Designing an antibody against an XRE-family regulator

The binder covers a mostly helical surface on a Deinobacterium chartae transcriptional regulator with an XRE-family helix-turn-helix domain. The patch mixes basic side chains, glutamines and small nonpolar spots. All structures and binding effects here are computed; none are measured.

Target: MTSNLPVFGARVREWRAAHKWSLRQLAQKVQSSPAHLCMIENDQVRPSLDLLSRLAAAFGLSLEALLVFLSEDARIRESLDACARTFGDRYARLRDPSWQALLLHTRRLTAVEPSEQGWLRLHQTFEKVLSQPALASD

Starting antibody Fv: VH: QVQLQQPGAELVKPGASVKLSCKASGYTSKDGSMNWVKQRPGQGLEWIGNVFIEIKLANYNEKFKNKATLTVDTSSSTAYMQLSSLTSDDSAFYYCVRDDDDDFQYWGQGTLVTVSA VL: EIVMTQAAPSVPVTPGESVSISCRSSKSLVDSEGDIYLNWFLQRPGQSPQLLIYRADNRASGVPDRFSGSGSETAFTLRTSRVEAEDVGVYYCMQEFYPPHTFGSGTKLELK

In silico complex, binder last:
């Protein structure tokens, strides 16, 4: 079971790219390895509090700002998990990890709130779209 | 011009400790680490660990975590490695090497540690 | 720990020949941006190691252009054209992708 935050790694990559730093350069600045940072950017491992503090310092952010990003991602994930718990018996795809990943990645393209009802609306919209034969175009 | 200066040799008795120095001269970035490498005569190279210079935190190869202690004194631009509880297996050359934007470009000339009664 | 393998412990060579030295890693040394974390060193008799190639294919400052590096995720090659007497020594590959940093066992280049 993973507790990975699907947007935190992308934010680290974006901040690193804004400074025009390679993974090697960031690893030297935060006393880590290119491999470890690569895994963090791909949401494969969670950074320790010590590493989070060093990342914040390197990016000119407070540790509190980084923790807010982590907390917000956790809240978004928990709201989808809650939707799956409430509606998953009726809508089994809400429990499918690949389907959940689709919902997480696409919610920011809509006005959907990260709530049980917002997730349900997004799910139903995609089920309607994906079940329509007219989407098979040339 | 960056140079890393190490004493040439240390003769020590079994069971003792020795503290090896590595003095940097020239201009160096605060980013980066000082690394230590062991080479027994006629044998290959082993990474012992490093110390990140600005934050003074050390990382160790598991094989050496109970043998070596790595420190840095930024006021004197000198890195140190202390080797404890010396045995004949510790007789070797010990190199310091800087890892920064130039990767492992700058090596000291090595200190030969000889452990004998 | 990433194991670095240099299968050939020595390579005899005649001055003027071209030679290749191989190195393999037990895991990929490539990051998500395509950067490769493999270095090559030459240790001449009685000297400390000298960096020849960094990040698989970049020649270090002051290294003659007859040296070049190439390689893929787990297989790497150091080449030197027209071998000279000063090229005699032991060649080591090293990875710095995952701690602990690890070296190959070395390949000794010897004159015939």
């Amino acid at each position: 079971m993973t507790s990975n935050l699907p947007v935190f790694g992308a934010r680290v990559r974006e901040w690193r790219a804004a400074h025009k730093w390679s993974l090697r350069q960031l690893a030297q600045k935060v006393q880590s390895s290119p491999a470890h940072l690569c895994m963090i950017e791909n949401d494969q491992v969670r950074p320790s509090l010590d590493l989070l503090s060093r990342l914040a310092a390197a990016f000119g952010l407070s540790l509190e700002a980084l923790l807010v990003f982590l907390s917000e991602d956790a809240r978004i994930r928990e709201s989808l998990d809650a939707c799956a718990r409430t509606f998953g018996d009726r809508y089994a795809r809400l429990r499918d990890p690949s389907w959940q990943a689709l919902l997480l990645h696409t919610r920011r393209l809509t006005a959907v709130e990260p709530s049980e009802q917002g997730w349900l609306r997004l799910h139903q919209t995609f089920e309607k779209v994906l079940s329509q034969p007219a989407l098979a175009s040339d | 011009q960056v140079q890393l200066q190490q004493p040439g040799a240390e003769l020590v008795k079994p069971g003792a400790s020795v503290k090896l120095s590595c003095k940097a001269s020239g201009y160096t970035s605060k980013d980066g680490s000082m690394n230590w490498v062991k080479q027994r005569p006629g044998q290959g190279l082993e990474w012992i660990g490093n110390v990140f210079i600005e934050i003074k935190l050390a990382n160790y190869n598991e094989k050496f975590k109970n043998k070596a202690t790595l420190t840095v004194d930024t006021s004197s631009s000198t890195a140190y490695m202390q080797l404890s509880s010396l045995t004949s297996d510790d007789s070797a050359f010990y190199y310091c090497v800087r890892d920064d934007d130039d990767d492992f470009q700058y090596w000291g000339q090595g200190t030969l540690v000889t452990v004998s009664a | 720990e990433i194991v670095m393998t240099q299968a050939a412990p020595s390579v005899p060579v005649t001055p003027g020949e071209s030679v290749s030295i191989s190195c393999r890693s037990s895991k990929s040394l490539v990051d998500s941006e395509g950067d490769i974390y493999l270095n090559w060193f030459l240790q001449r008799p009685g000297q400390s190691p000298q960096l020849l190639i960094y990040r698989a294919d970049n020649r270090a400052s002051g290294v003659p252009d007859r040296f070049s590096g190439s390689g893929s995720e787990t297989a790497f090659t150091l080449r030197t054209s027209r071998v000279e007497a000063e090229d005699v020594g032991v060649y080591y590959c090293m990875q710095e992708f995952y701690p602990p940093h690890t070296f190959g066992s070395g390949t000794k280049l010897e004159l015939k």

Numbering runs sequentially along each chain, not by an antibody scheme. The starting design is the first lead.

1. Light E33 in CDR-L1 forms a salt bridge with target R16, and light Y37 lies against target R24 and P34. If we swap in light E33A+Y37W, does the binder hold on any differently? Prediction: Yes, its hold weakens. No reliable pose emerges. The lost charge, the bulkier ring or both could be responsible.

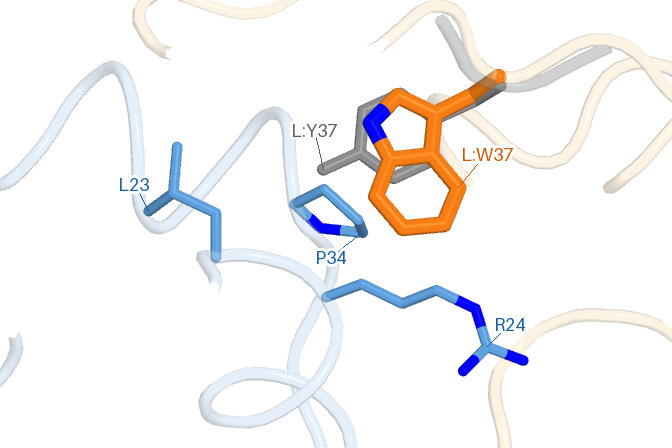
Light Y37W is overlaid on the earlier pose near target L23, R24 and P34, with the old side chain gray, the new orange and target residues blue. In every panel, a dashed line is a polar contact in that particular model; the text follows the consensus of the predictions, so the two can differ.

2. Heavy D101 grazes target R24 and Q28. Light F97 and Y98 in CDR-L3 rest on target A35, with F97 also meeting P34 and bonding backbone to backbone with A35. Is heavy D101Y + light Y37D+F97W+Y98V stronger, weaker or unchanged as a binder? Prediction: Weaker. Its placement is uncertain, and reshaping several aromatic contacts at once may spoil the fit.

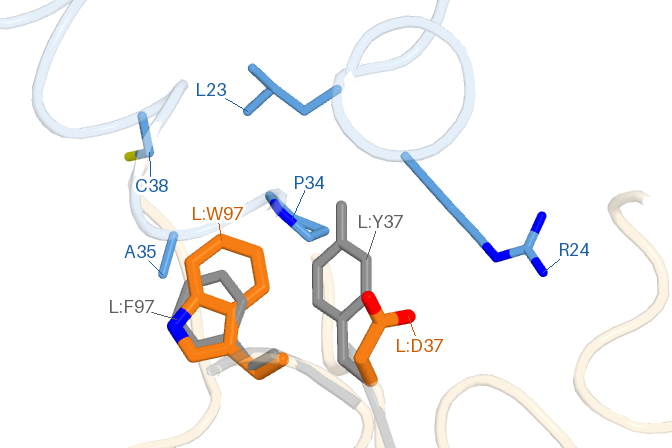
Light F97W and Y37D are overlaid on the earlier pose beside target R24, P34 and A35.

3. Heavy G32 brushes target Q28, and heavy F52 in CDR-H2 leans on target Q31. How does heavy G32K+F52I affect recognition? Prediction: Recognition suffers. The model cannot settle on a pose. Lysine may crowd this basic surface, or isoleucine may cover less than the ring did.

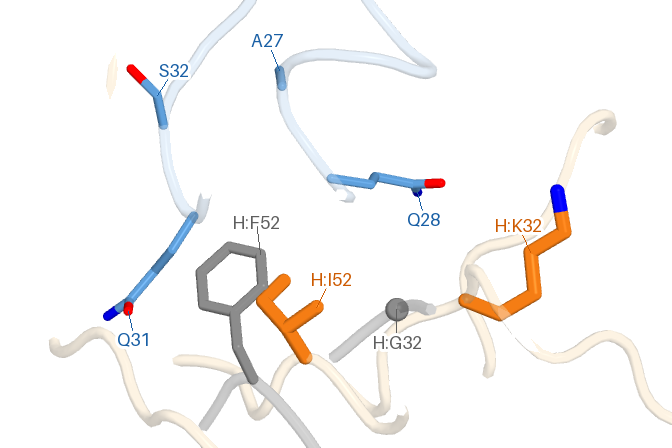
Heavy F52I and G32K appear with target Q28 and Q31.

4. Heavy D31 pairs with target K29, heavy I55 and L57 contact target Q31, and light D31 touches target L23. Is heavy D31E+I55L+L57Y + light D31Q a stronger binder than the current lead? Prediction: No, weaker. With no dependable pose, the contacts cannot explain why.

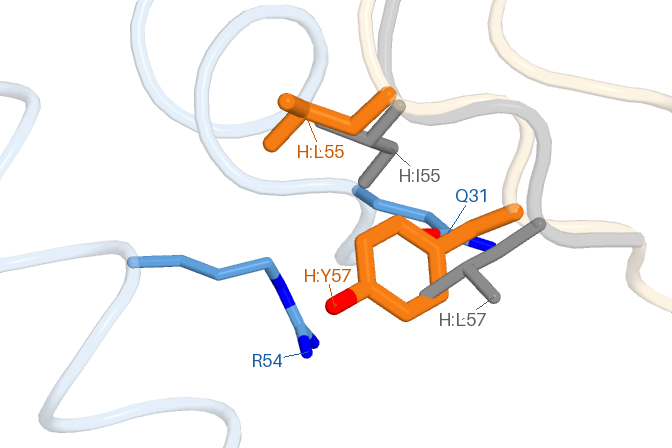
Heavy I55L and L57Y are overlaid on the earlier pose near target Q31 and R54.

5. Light Y37 sits against target R24 and P34. Does binding drop with light Y37W alone? Prediction: Yes, it drops. The pose becomes uncertain even with light E33 intact. Tryptophan probably lacks the shape or polar tip this site suits.

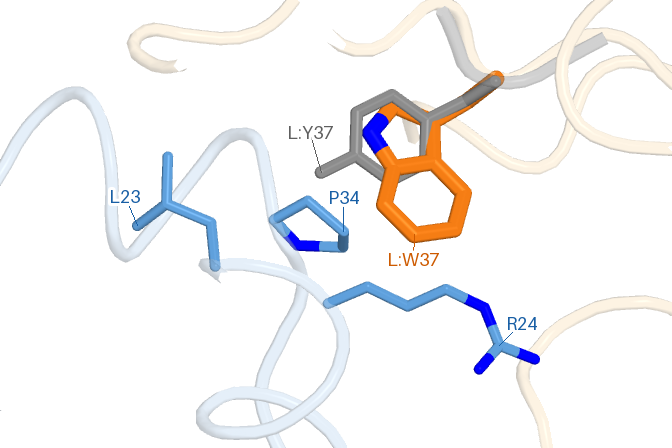
Light Y37W is overlaid on the earlier pose beside target L23, R24 and P34.

6. Heavy A58 in CDR-H2 has no lasting target contact. Does heavy A58Q change the binder's hold? Prediction: Not really; it is about the same. Glutamine finds no steady partner either, which probably explains the indifference. The starting design remains the lead.

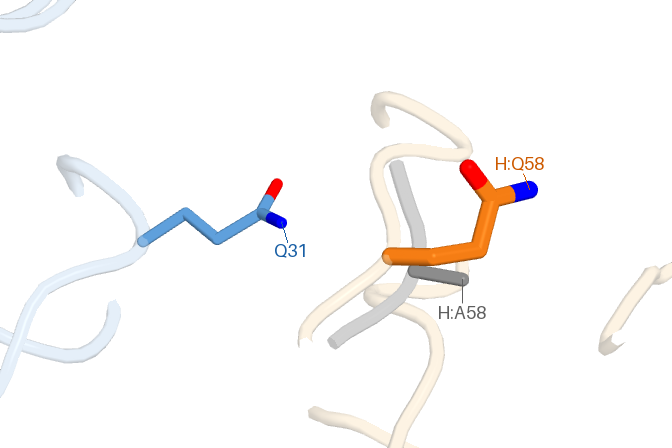
Heavy A58Q is shown with target Q31.

7. Heavy F52 rests on target Q31, while heavy D102 in CDR-H3 makes no steady contact. Where does heavy F52W+D102N belong: stronger, weaker or unchanged? Prediction: Stronger, and it becomes the current lead. Heavy W52 spreads across target Q28, Q31 and S32, while heavy N102 stays unengaged. Heavy I55 reaches target R54, though heavy D31 loses its bridge to target K29. The broader ring plausibly helps, but neither substitution is tested alone.

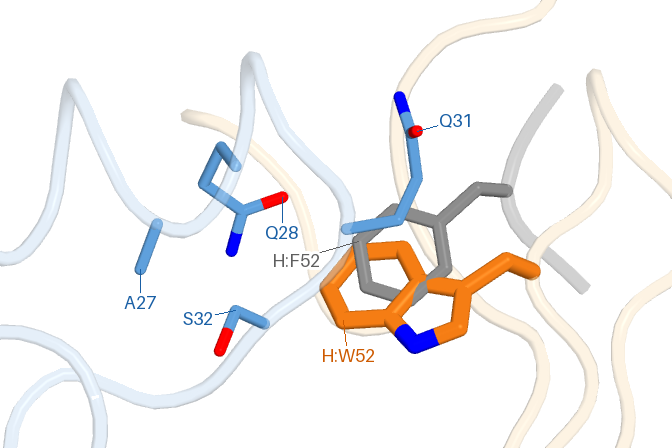
Heavy F52W appears with target A27, Q28, Q31 and S32.

8. Light Y37 still meets target R24 and P34. What does light Y37F do to recognition? Prediction: Recognition suffers. No trustworthy pose is found. Only the hydroxyl is removed, and tryptophan lacks it too, so that group seems to matter, although packing alone does not explain why.

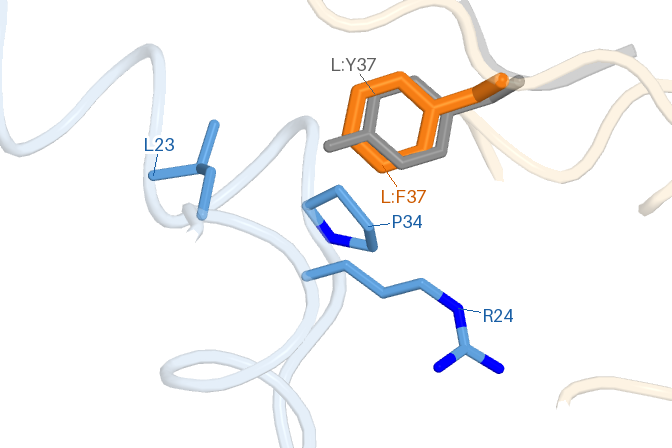
Light Y37F is shown beside target L23, R24 and P34.

9. Heavy G32 skims target Q28, heavy W52 covers target Q28, Q31 and S32, heavy D99 bridges to target R24, and light D31 touches target L23. Does heavy G32Q+W52Q+D99Q + light D31L outbind the current lead? Prediction: No, it is far weaker. The binder has no clear placement, perhaps because a broad ring and a charge pair disappear together.

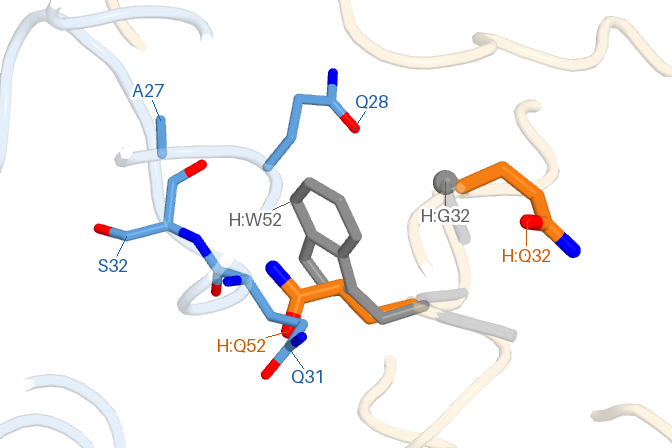
Heavy W52Q and G32Q are overlaid on the earlier pose near target Q28, Q31 and S32.

10. Target R24 is grazed by heavy D101, paired with heavy D103 and flanked by light Y37. Light S32 brushes target R13, L23 and C38. Does binding fall with heavy D101R+D103S + light S32R+Y37F? Prediction: Yes, sharply. The pose is unresolved. The new arginines may repel the target's own, and light Y37F is already unfavorable alone.

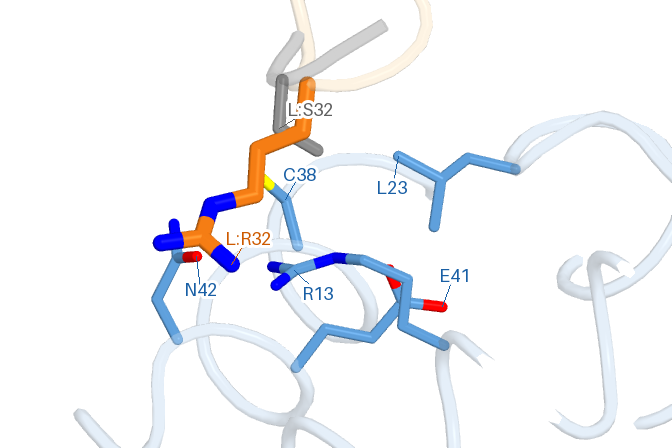
Light S32R is overlaid on the earlier pose near target R13, L23 and C38.

11. Heavy D99 pairs with target R24, and light F97 lies on target P34 and A35. Does swapping in heavy D99K + light F97L alter the grip? Prediction: Yes, it loosens greatly. No convincing pose results. Reversing a charge beside arginine is a likely cost, though losing the ring may contribute.

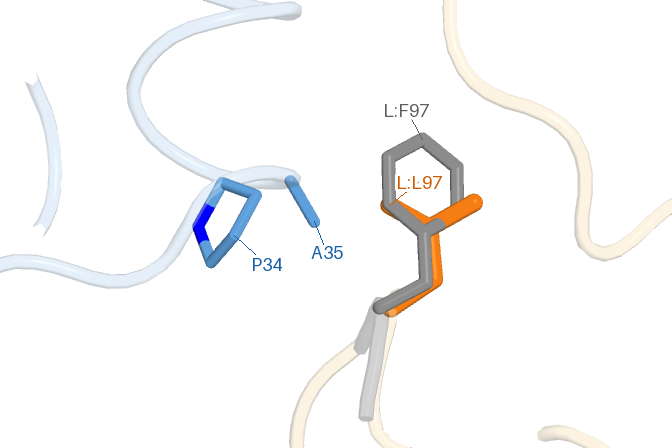
Light F97L appears with target P34 and A35.

12. Heavy I55 contacts target Q31 and R54, heavy D101 skims target R24, light D31 meets target L23, and light E33 bridges to target R16. Is heavy I55V+D101N + light D31A+E33D stronger, weaker or unchanged? Prediction: Much weaker. The placement is too uncertain to locate the cause, though removing acids from a basic interface is one possibility.

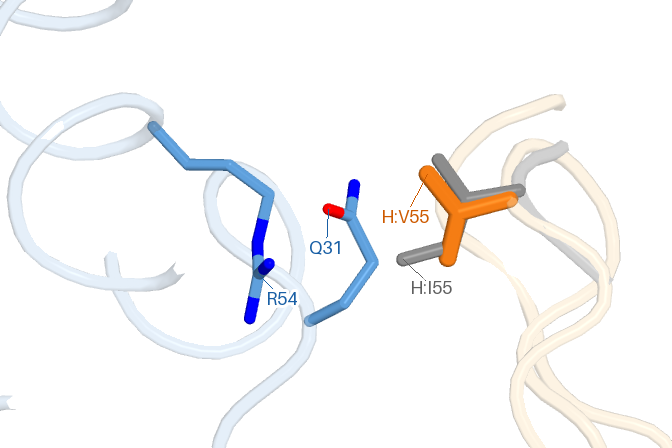
Heavy I55V is overlaid on the earlier pose near target Q31 and R54.

13. Heavy I55 offers target Q31 and R54 only nonpolar contact. How does heavy I55N affect recognition? Prediction: Recognition improves greatly, making this the current lead. Heavy N55 both nestles against target Q31 and hydrogen-bonds to it. Heavy D99 gains a hydrogen bond to target Q28, while heavy W52 leaves target S32. Amides can donate and accept hydrogen bonds, which probably makes asparagine a better partner for glutamine.

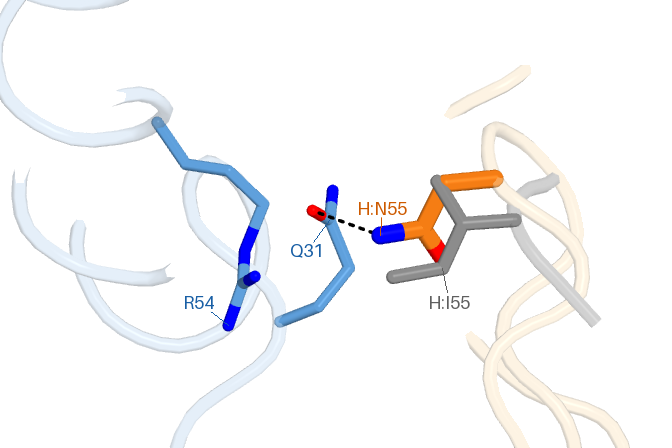
Heavy I55N is shown with target Q31 and R54.

14. Heavy N55 bonds to target Q31, and heavy D100 makes backbone hydrogen bonds with target R24 and Q28. Is heavy N55I+D100G stronger than the current lead? Prediction: No, far weaker. Heavy I55 only packs against target Q31, heavy G100 bonds only to target R24, and light E96 loses its bridge to that arginine. Undoing the previous gain likely accounts for some of this, and glycine may also loosen CDR-H3.

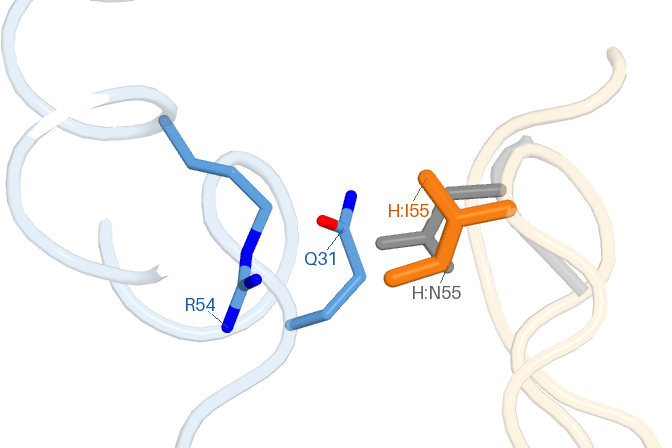
Heavy N55I appears with target Q31 and R54.

15. Heavy G32 now has no steady contact, heavy D103 and light E96 pair with target R24, and light E33 pairs with target R16. Does binding drop with heavy G32A+D103G + light E33D+E96D? Prediction: No, it climbs, and this becomes the current lead. Both shorter acids keep their bridges, while heavy A32 brushes target Q28 and heavy G103 only grazes target R24. Heavy D31 gains packing on target Q28 and K29, and heavy D101 a backbone hydrogen bond to target R24. The loops may seat more closely, but no single substitution can be credited.

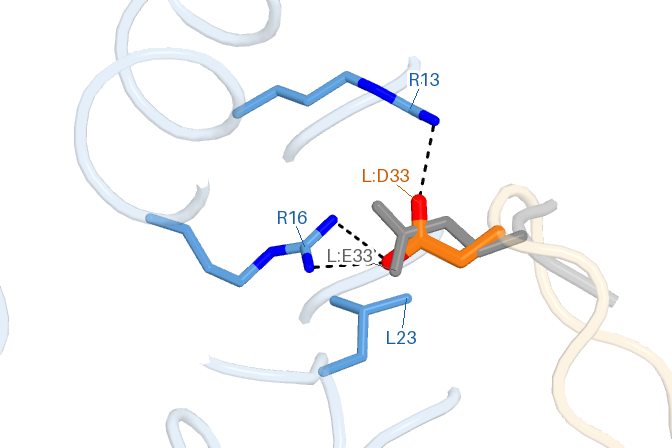
Light E33D is shown near target R13, R16 and L23.

16. Heavy D31 touches target Q28 and bridges to K29, and heavy L57 skims target Q31 and R54. Light S32 hydrogen-bonds to target R13, and light F97 covers target P34, A35 and C38. Does heavy D31S+L57Q + light S32T+F97Y change the hold? Prediction: Yes, it weakens greatly. Heavy S31 keeps only target Q28, and heavy Q57 just grazes target R54. Light T32 trades its hydrogen bond for contact with target C38, which light Y97 no longer reaches. The lost polar links are plausible causes.

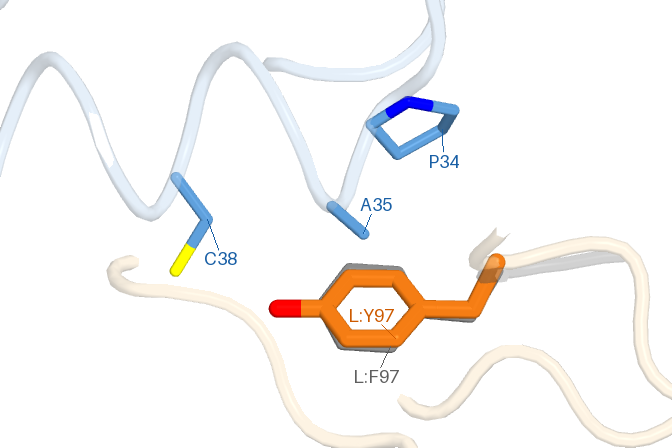
Light F97Y appears with target P34, A35 and C38.

17. Heavy S33 has no steady contact, and heavy L57 lightly touches target Q31 and R54. Is heavy S33E+L57K stronger, weaker or unchanged? Prediction: Weaker. Heavy E33 finds no partner and heavy K57 merely brushes target D50. Heavy N55 loses its hydrogen bond to target Q31, which may explain the decline.

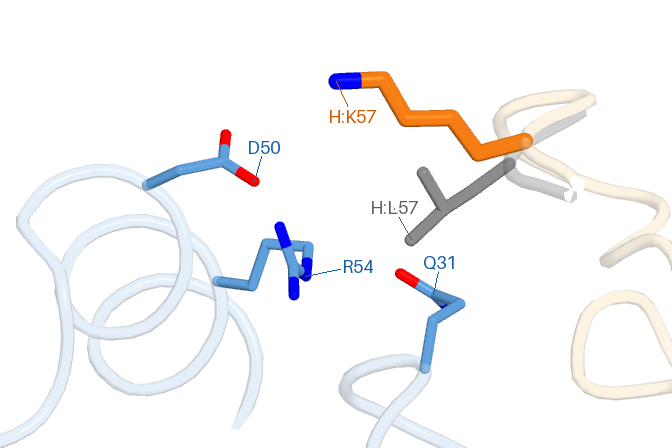
Heavy L57K is shown with target Q31, D50 and R54.

The best design overall comes from trial 15 and carries heavy G32A+F52W+I55N+D102N+D103G + light E33D+E96D. It has a confidently modelled interface and is predicted to bind far better than the start.

Final design: VH: QVQLQQPGAELVKPGASVKLSCKASGYTSKDASMNWVKQRPGQGLEWIGNVWIENKLANYNEKFKNKATLTVDTSSSTAYMQLSSLTSDDSAFYYCVRDDDNGFQYWGQGTLVTVSA VL: EIVMTQAAPSVPVTPGESVSISCRSSKSLVDSDGDIYLNWFLQRPGQSPQLLIYRADNRASGVPDRFSGSGSETAFTLRTSRVEAEDVGVYYCMQDFYPPHTFGSGTKLELK

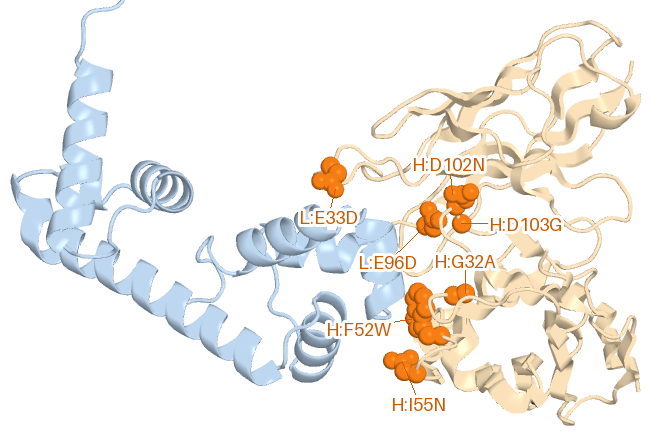
The final complex shows the target in pale blue and the binder in pale orange, with side chains that differ from the start as orange spheres.

What does this target want from a binder? The predictions favor acids facing its basic residues: light D96 at target R24, light D33 at target R16 and heavy D31 at target K29. Backbone hydrogen bonds from heavy D100 and D101 also hold target R24, though the acid at heavy 103 can be given up, at least alongside other substitutions.

They also favor aromatic cover, with heavy W52 over target Q28 and Q31, light Y37 against target R24 and P34, and light F97 and Y98 around target A35. Small polar side chains complete the fit: light S32 at target R13 and, on the clearest evidence, heavy N55 at target Q31.

The predictions argue against replacing light Y37, even with another aromatic. Adding lysine or arginine to the binding loops and shrinking the contacting rings also look unfavorable, although both are tried only in combinations.